# Mutating a nanobody against a DUF3010 family protein

The nanobody covers a surface where the two ends of its target, a DUF3010 family protein from Pseudomonadota, lie close together. The first strand and the last helix offer hydrophobic side chains, and around them lie acidic residues and loops with exposed backbone.

Target sequence: MVVLGVEFSASDMNYVAIRSDGNSYEIMTSNRMTLGGTRDRNALVAFQDAVKAVLNDVDPDILAIKGKPESGKMQAGAASLKMEAILLANTPCAADFVSGQRINQTDDEAPSLYAYLQPALRAAIAAFRREIG

Starting nanobody sequence: EVQVVESGGGLVQPGGSLRLSCAASGFTSDTKVLLMGWYRQAPGNQHERVAIIFRGGGKRYPDSVKGRFTISRDNAKNTGYLQMNSLKSEDTAVYYCATLSSRGHSELERYWGQGTQVTVSS

The two are predicted to dock like this:
Amino acid sequence: MVVLGVEFSASDMNYVAIRSDGNSYEIMTSNRMTLGGTRDRNALVAFQDAVKAVLNDVDPDILAIKGKPESGKMQAGAASLKMEAILLANTPCAADFVSGQRINQTDDEAPSLYAYLQPALRAAIAAFRREIG
Amino acid sequence: EVQVVESGGGLVQPGGSLRLSCAASGFTSDTKVLLMGWYRQAPGNQHERVAIIFRGGGKRYPDSVKGRFTISRDNAKNTGYLQMNSLKSEDTAVYYCATLSSRGHSELERYWGQGTQVTVSS
């Protein structure tokens, strides 16, 4: 089972893809990509092309996204919401929005990953564990 | 229509064996069946996962059945099997087969059978 975990931060999409058929997981790929401008057509197209390339390379069974509020005090910024929209419009698989609580209950980490990739890893692991139930 | 149908339940003495079958049908050709699982529920209890098998062949068991139960899968027939050995009175329950599948942009789909009774009694 392949899970692509995603966490949006400012103008960055952080992602970690895991593969698991058992009690452990393997990190397939991890990186950060940036939206260059929220109202720049060329920047939006370039981000979409990069997302499509990652989705084709990973071929995920599940897309796990760290949930962000769309309104209120902790509201996600415009770049994050636009990146999320582009990702959702292009995903070939089901999406699971993982709450901050579920991520906090996931104590896994990978020492080989930068700290800013750990929330995406935890989102993927949380979604995997929920689906195997 | 997707259908999941269990068979092979029955009455057996402690120490005996049963083999359950799970027939899953009605999936479209673009559907991935990501896992098949066996779950059980005794009266007054919550359901318990007793075995799962992933599309890639990986298997998981809780400690309560590990070493006694074996799950297998024939992907060509969309059929799963649960071999239950060294049965105990505590294994008495209704056993359910469930599938988890993915089809494009839709949400993950989970289908359950109606259950088969397993009774372990002397």

Residues are numbered sequentially along each chain, without an antibody numbering scheme. All structures and effects described here come from a structural model and remain unverified by experiment.

At the start, binder Leu35, Ile52 and Phe54 gather around target Ile132, while binder Lys32 and Arg110 pair with acidic target residues. Each variant is made from the current lead and compared with it, beginning with the starting design.

## Leu108 to His

Mutating Leu108 to His in the binder's CDR3 lowers predicted affinity. The leucine rests against target Ile62, Ala94 and Glu131, a largely nonpolar setting that probably suits a polar ring less well. The variant has no reliably modelled position on the target, so its contacts are unknown.

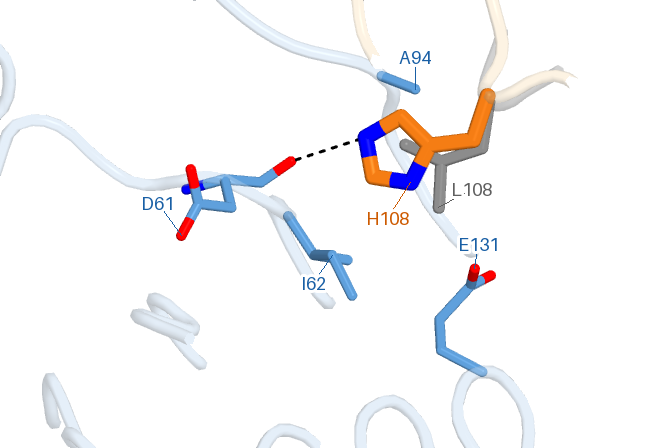
Binder Leu108 to His, with the old side chain in gray, the new one in orange, and target Asp61, Ile62, Ala94 and Glu131 in blue. In every panel, a dashed line is a polar contact in that particular model; some don't hold up in repeat predictions, and the text doesn't count them.

## Arg110 to Tyr

Predicted affinity is also lower when Arg110, in CDR3, becomes Tyr. Arginine forms a salt bridge with target Glu131 and a hydrogen bond to its backbone. The new complex is uncertain, but a neutral tyrosine cannot preserve the charge pairing, which is a likely cause.

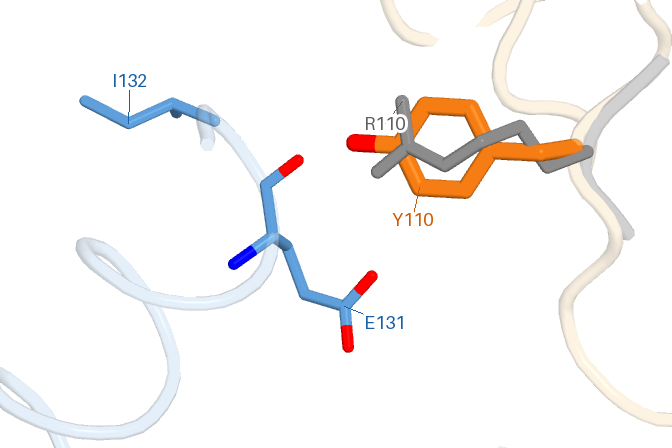
Binder Arg110 to Tyr, laid onto the earlier design's pose, beside target Glu131 and Ile132.

## Leu100 to His

The CDR3 mutation Leu100 to His gives lower predicted affinity. Leucine only grazes target Met1 and Glu131, and the model cannot place the variant with confidence, so direct contacts do not explain the loss.

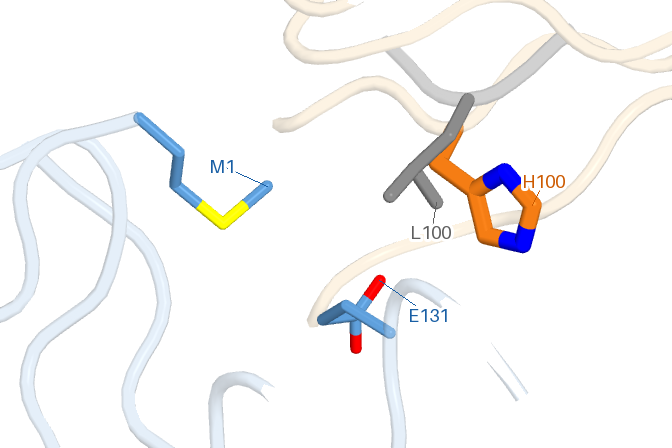
Binder Leu100 to His, with target Met1 and Glu131.

## Leu100 to Asp

Changing Leu100 to Asp likewise lowers predicted affinity, again without a dependable structure. Repulsion from target Glu131 could contribute, but would not account for histidine. An inference that fits both is that a nonpolar residue here supports CDR3 or its neighbours at the interface.

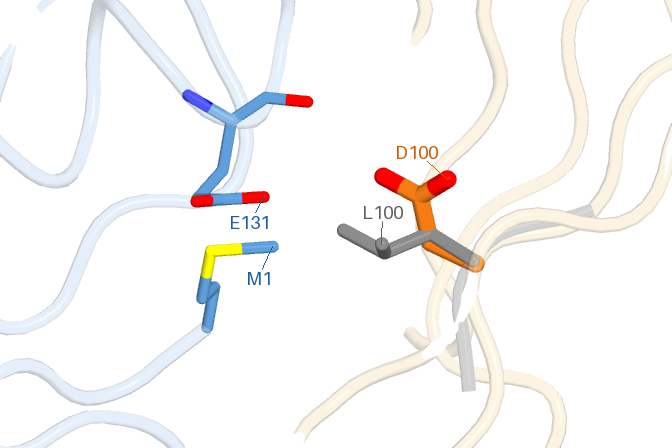
Binder Leu100 to Asp, superimposed on the earlier design's pose, with target Met1 and Glu131.

## Phe54 to Pro

With Phe54 mutated to Pro in CDR2, predicted affinity is lower. The phenyl ring spans target Met1, Asp21, Phe128 and Ile132, bridging the two ends of the chain. Proline is too compact to cover that surface and may also distort the binder's backbone, although the variant's structure is too uncertain to tell.

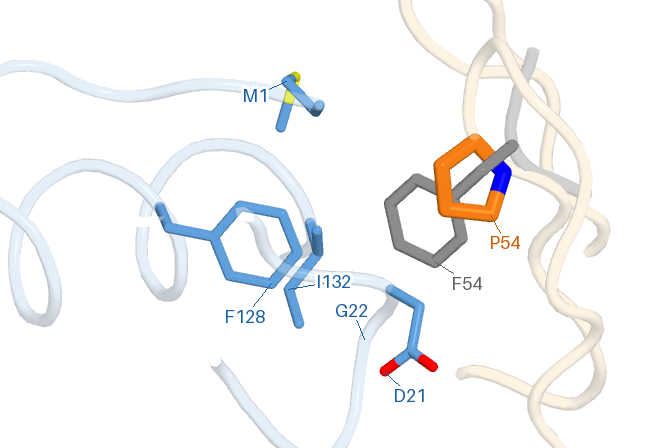
Binder Phe54 to Pro among target Met1, Asp21, Gly22, Phe128 and Ile132.

## Leu108 to Val

Leu108 to Val lowers predicted affinity. No clear binding arrangement emerges, but the shorter valine may be unable to reach target Ile62, Ala94 and Glu131 together. Taken with the histidine variant, this suggests that leucine's shape matters as well as its hydrophobicity.

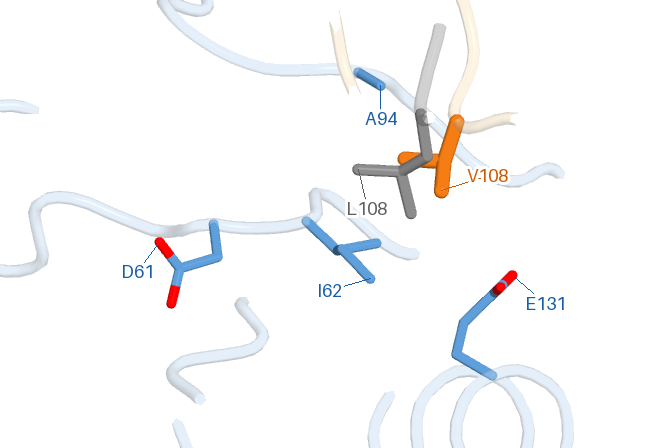
Binder Leu108 to Val, with target Asp61, Ile62, Ala94 and Glu131.

## Leu35 to His

In CDR1, mutating Leu35 to His results in lower predicted affinity. Leucine makes a hydrophobic contact with target Ile132. Histidine's contacts cannot be assigned, but its flat, polar ring is plausibly a poorer partner for that aliphatic side chain.

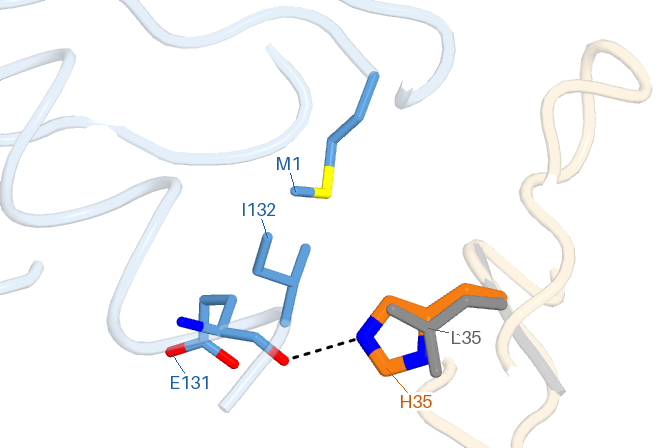
Binder Leu35 to His near target Met1, Glu131 and Ile132.

## Phe54 to Glu

The Phe54 to Glu variant has lower predicted affinity, and the starting design remains the current lead. The model settles on no trustworthy complex. In the original arrangement, a carboxylate would sit among hydrophobic target residues and near target Asp21. Since proline also fares poorly, loss of the broad nonpolar ring is the simplest shared explanation.

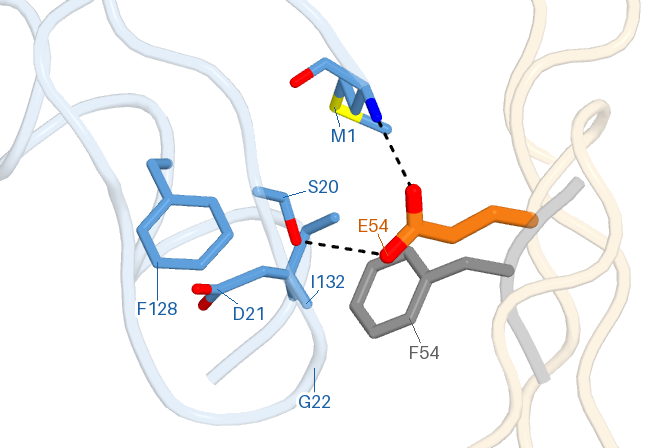
Binder Phe54 to Glu, with target Met1, Ser20, Asp21, Gly22, Phe128 and Ile132.

## Arg60 to Ile

Mutating Arg60 to Ile in CDR2 gives much higher predicted affinity, and this variant becomes the current lead. Arginine lies against target Gly22 and Ile132 and forms hydrogen bonds to target Asn23 and the Gly22 backbone. Isoleucine keeps only the packing against Gly22. In the binder's framework, Tyr39 gains a hydrogen bond to the backbone of target Ile132, while Arg49 trades its own bond to that backbone for a packing contact.

Hydrogen bonds at an interface replace bonds to water, so their net value can be small. Arginine's may not repay the cost of desolvating and immobilizing a long, charged side chain. The compact isoleucine may also let its neighbours settle more favorably.

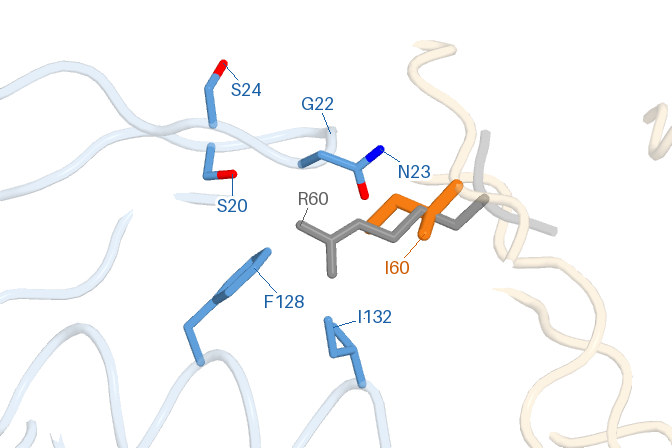
Binder Arg60 to Ile, with target Ser20, Gly22, Asn23, Ser24, Phe128 and Ile132.

## Leu34 to His

Against the lead that now carries Ile60, Leu34 to His in CDR1 lowers predicted affinity. Both side chains touch target Met1 and Asp61, so a change of partners is not the explanation. Leucine may simply be the better match for the nonpolar methionine, and it is retained.

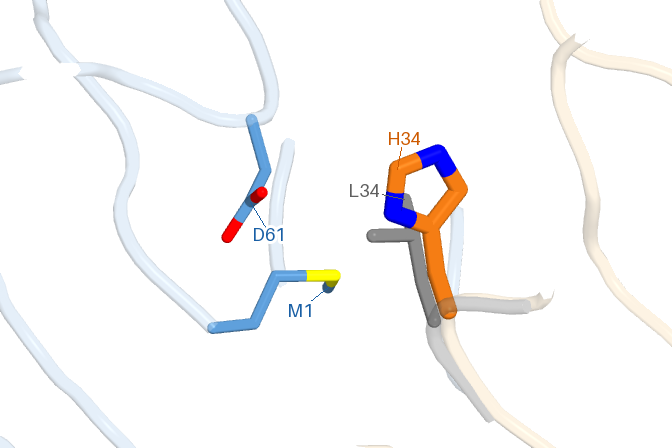
Binder Leu34 to His beside target Met1 and Asp61.

## His105 to Gly

His105 to Gly, in CDR3, leaves predicted affinity about the same. In the current lead, histidine only brushes target Pro92, and glycine makes a similarly faint contact with target Cys93. Little appears to be lost or gained, and the lead keeps His105.

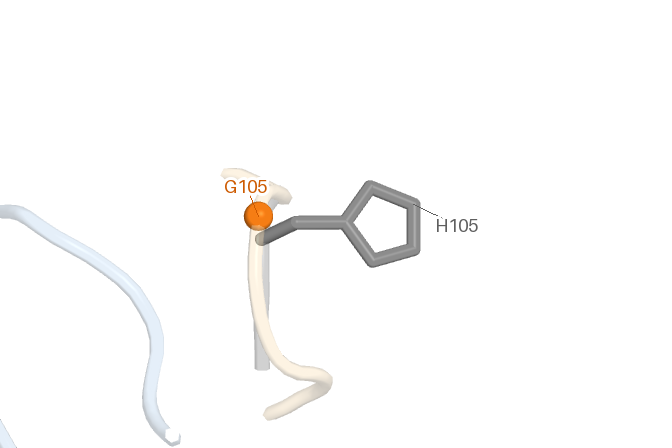
Binder His105 to Gly, with the old binder laid onto the new pose and no target residue close enough to be drawn.

## Gly104 to Pro

Predicted affinity is higher when Gly104, in CDR3, becomes Pro, and the mutation joins Ile60 in the current lead. Glycine skims target Pro92, Cys93 and Ala94, whereas proline lightly touches Pro92 alone, so added contact does not explain the gain. Proline restricts the backbone where glycine leaves it flexible, and may hold the loop in a shape suited to the target.

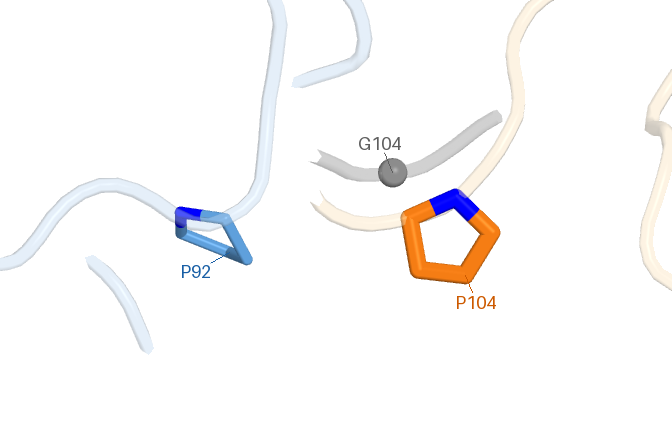
Binder Gly104 to Pro next to target Pro92.

## His105 to Gly alongside Pro104

Made in the lead containing Pro104, His105 to Gly gives higher predicted affinity and is carried forward. Here histidine packs against target Pro92 and shares a backbone hydrogen bond with it, while glycine has only glancing contacts with target Thr91 and Cys93. The gains lie elsewhere: binder Leu34 reaches target Ile62, binder Phe54 reaches target Gly22, and binder Ser102 forms a hydrogen bond to the backbone of target Asp61. Binder Tyr39 loses its bond to target Ile132.

A flexible glycine beside the rigid proline may allow the whole nanobody to seat differently. The same mutation was neutral beside Gly104, which shows how an outcome can depend on the surrounding sequence.

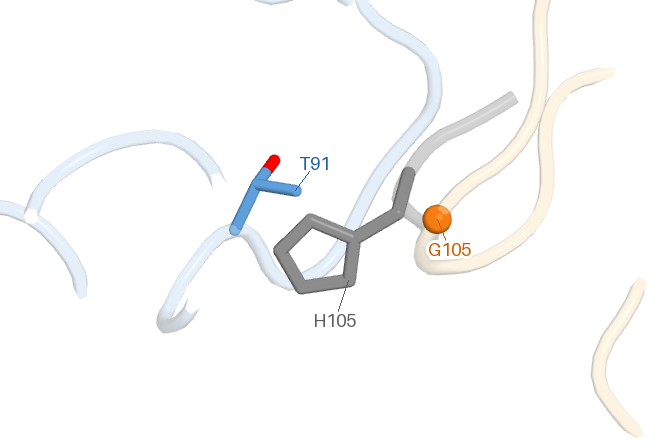
Binder His105 to Gly near target Thr91, with the old binder laid onto the new pose.

## Leu35 to Gly

Mutating Leu35 to Gly makes predicted affinity much lower. In the current lead, leucine touches both Met1 and Ile132 of the target. Glycine keeps no consistent contact, and binder Ile60 also loses touch with target Asn23. Removing the side chain probably leaves a gap in the hydrophobic centre of the interface.

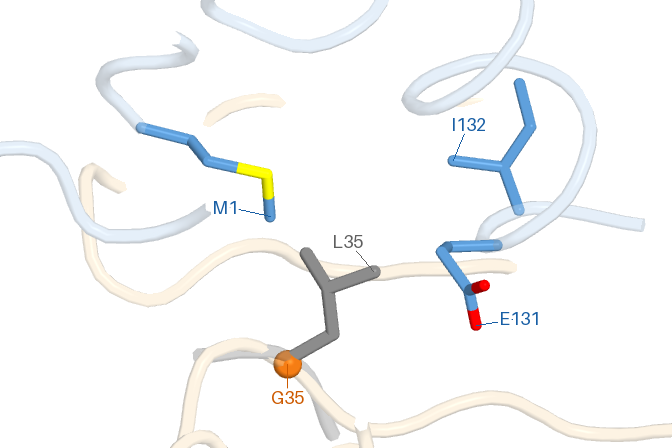
Binder Leu35 to Gly, with target Met1, Glu131 and Ile132.

## Leu35 to Phe

Leu35 to Phe lowers predicted affinity, so the current lead stands. The ring keeps the contact with target Ile132 but exchanges Met1 for Glu131. Binder Tyr39 replaces Arg49 in bonding to the backbone of target Ile132, and binder Phe54 and Ile60 lose contact with target Gly22 and Asn23, respectively. The larger side chain may push CDR2 away from that target loop. Together, the His, Gly and Phe variants suggest a space fitted to a medium-sized aliphatic residue.

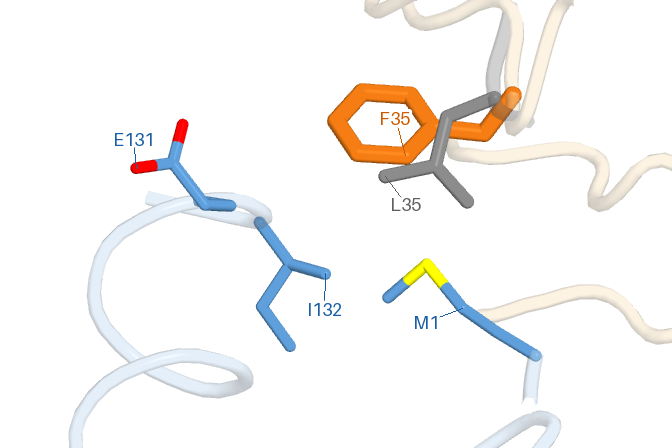
Binder Leu35 to Phe, with target Met1, Glu131 and Ile132.

## The final design and its interface

The best design of the series combines Arg60 to Ile, Gly104 to Pro and His105 to Gly. Its predicted affinity is much higher than that of the starting design, and its interface is modelled with confidence.

Final nanobody sequence: EVQVVESGGGLVQPGGSLRLSCAASGFTSDTKVLLMGWYRQAPGNQHERVAIIFRGGGKIYPDSVKGRFTISRDNAKNTGYLQMNSLKSEDTAVYYCATLSSRPGSELERYWGQGTQVTVSS

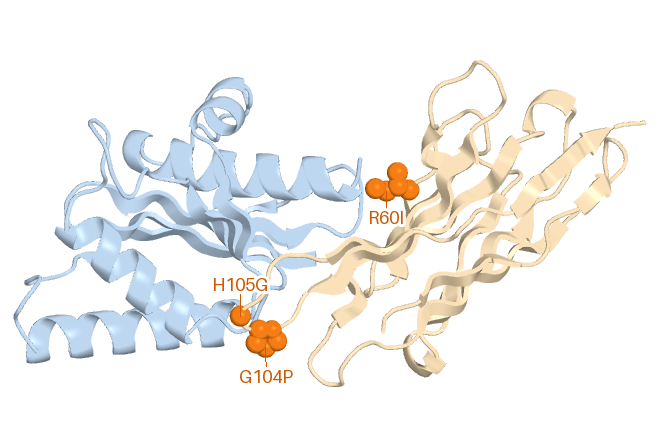
The whole final complex, with the target in pale blue, the binder in pale orange and the side chains that differ from the start as orange spheres.

The predictions favor a closely fitted hydrophobic centre over target Met1, Phe128 and Ile132. The binder supplies it with an aromatic ring at position 54 and leucines at 34 and 35, joined by Ile52, which was not varied. Leucine is also preferred at binder position 108, against target Ile62 and Ala94, and at 100, which meets target Glu131 in the final complex. At binder position 60, a compact nonpolar side chain suits the target's Gly22 and Asn23 loop far better than arginine.

Around this centre, the favored design pairs binder Arg110 with target Glu131 and binder Lys32 with target Asp61, although only the arginine was tested. In CDR3, the predictions favor Pro104 followed by Gly105. With that pair in place, binder Ser102, Arg103 and Ser106 form hydrogen bonds to the target backbone at Asp61, Ala94 and Ala95.

The changes to avoid, by these predictions, are polar or charged residues at the hydrophobic positions, loss of the ring at 54 or the arginine at 110, a shorter side chain at 108, and either added bulk or, especially, an empty space at 35.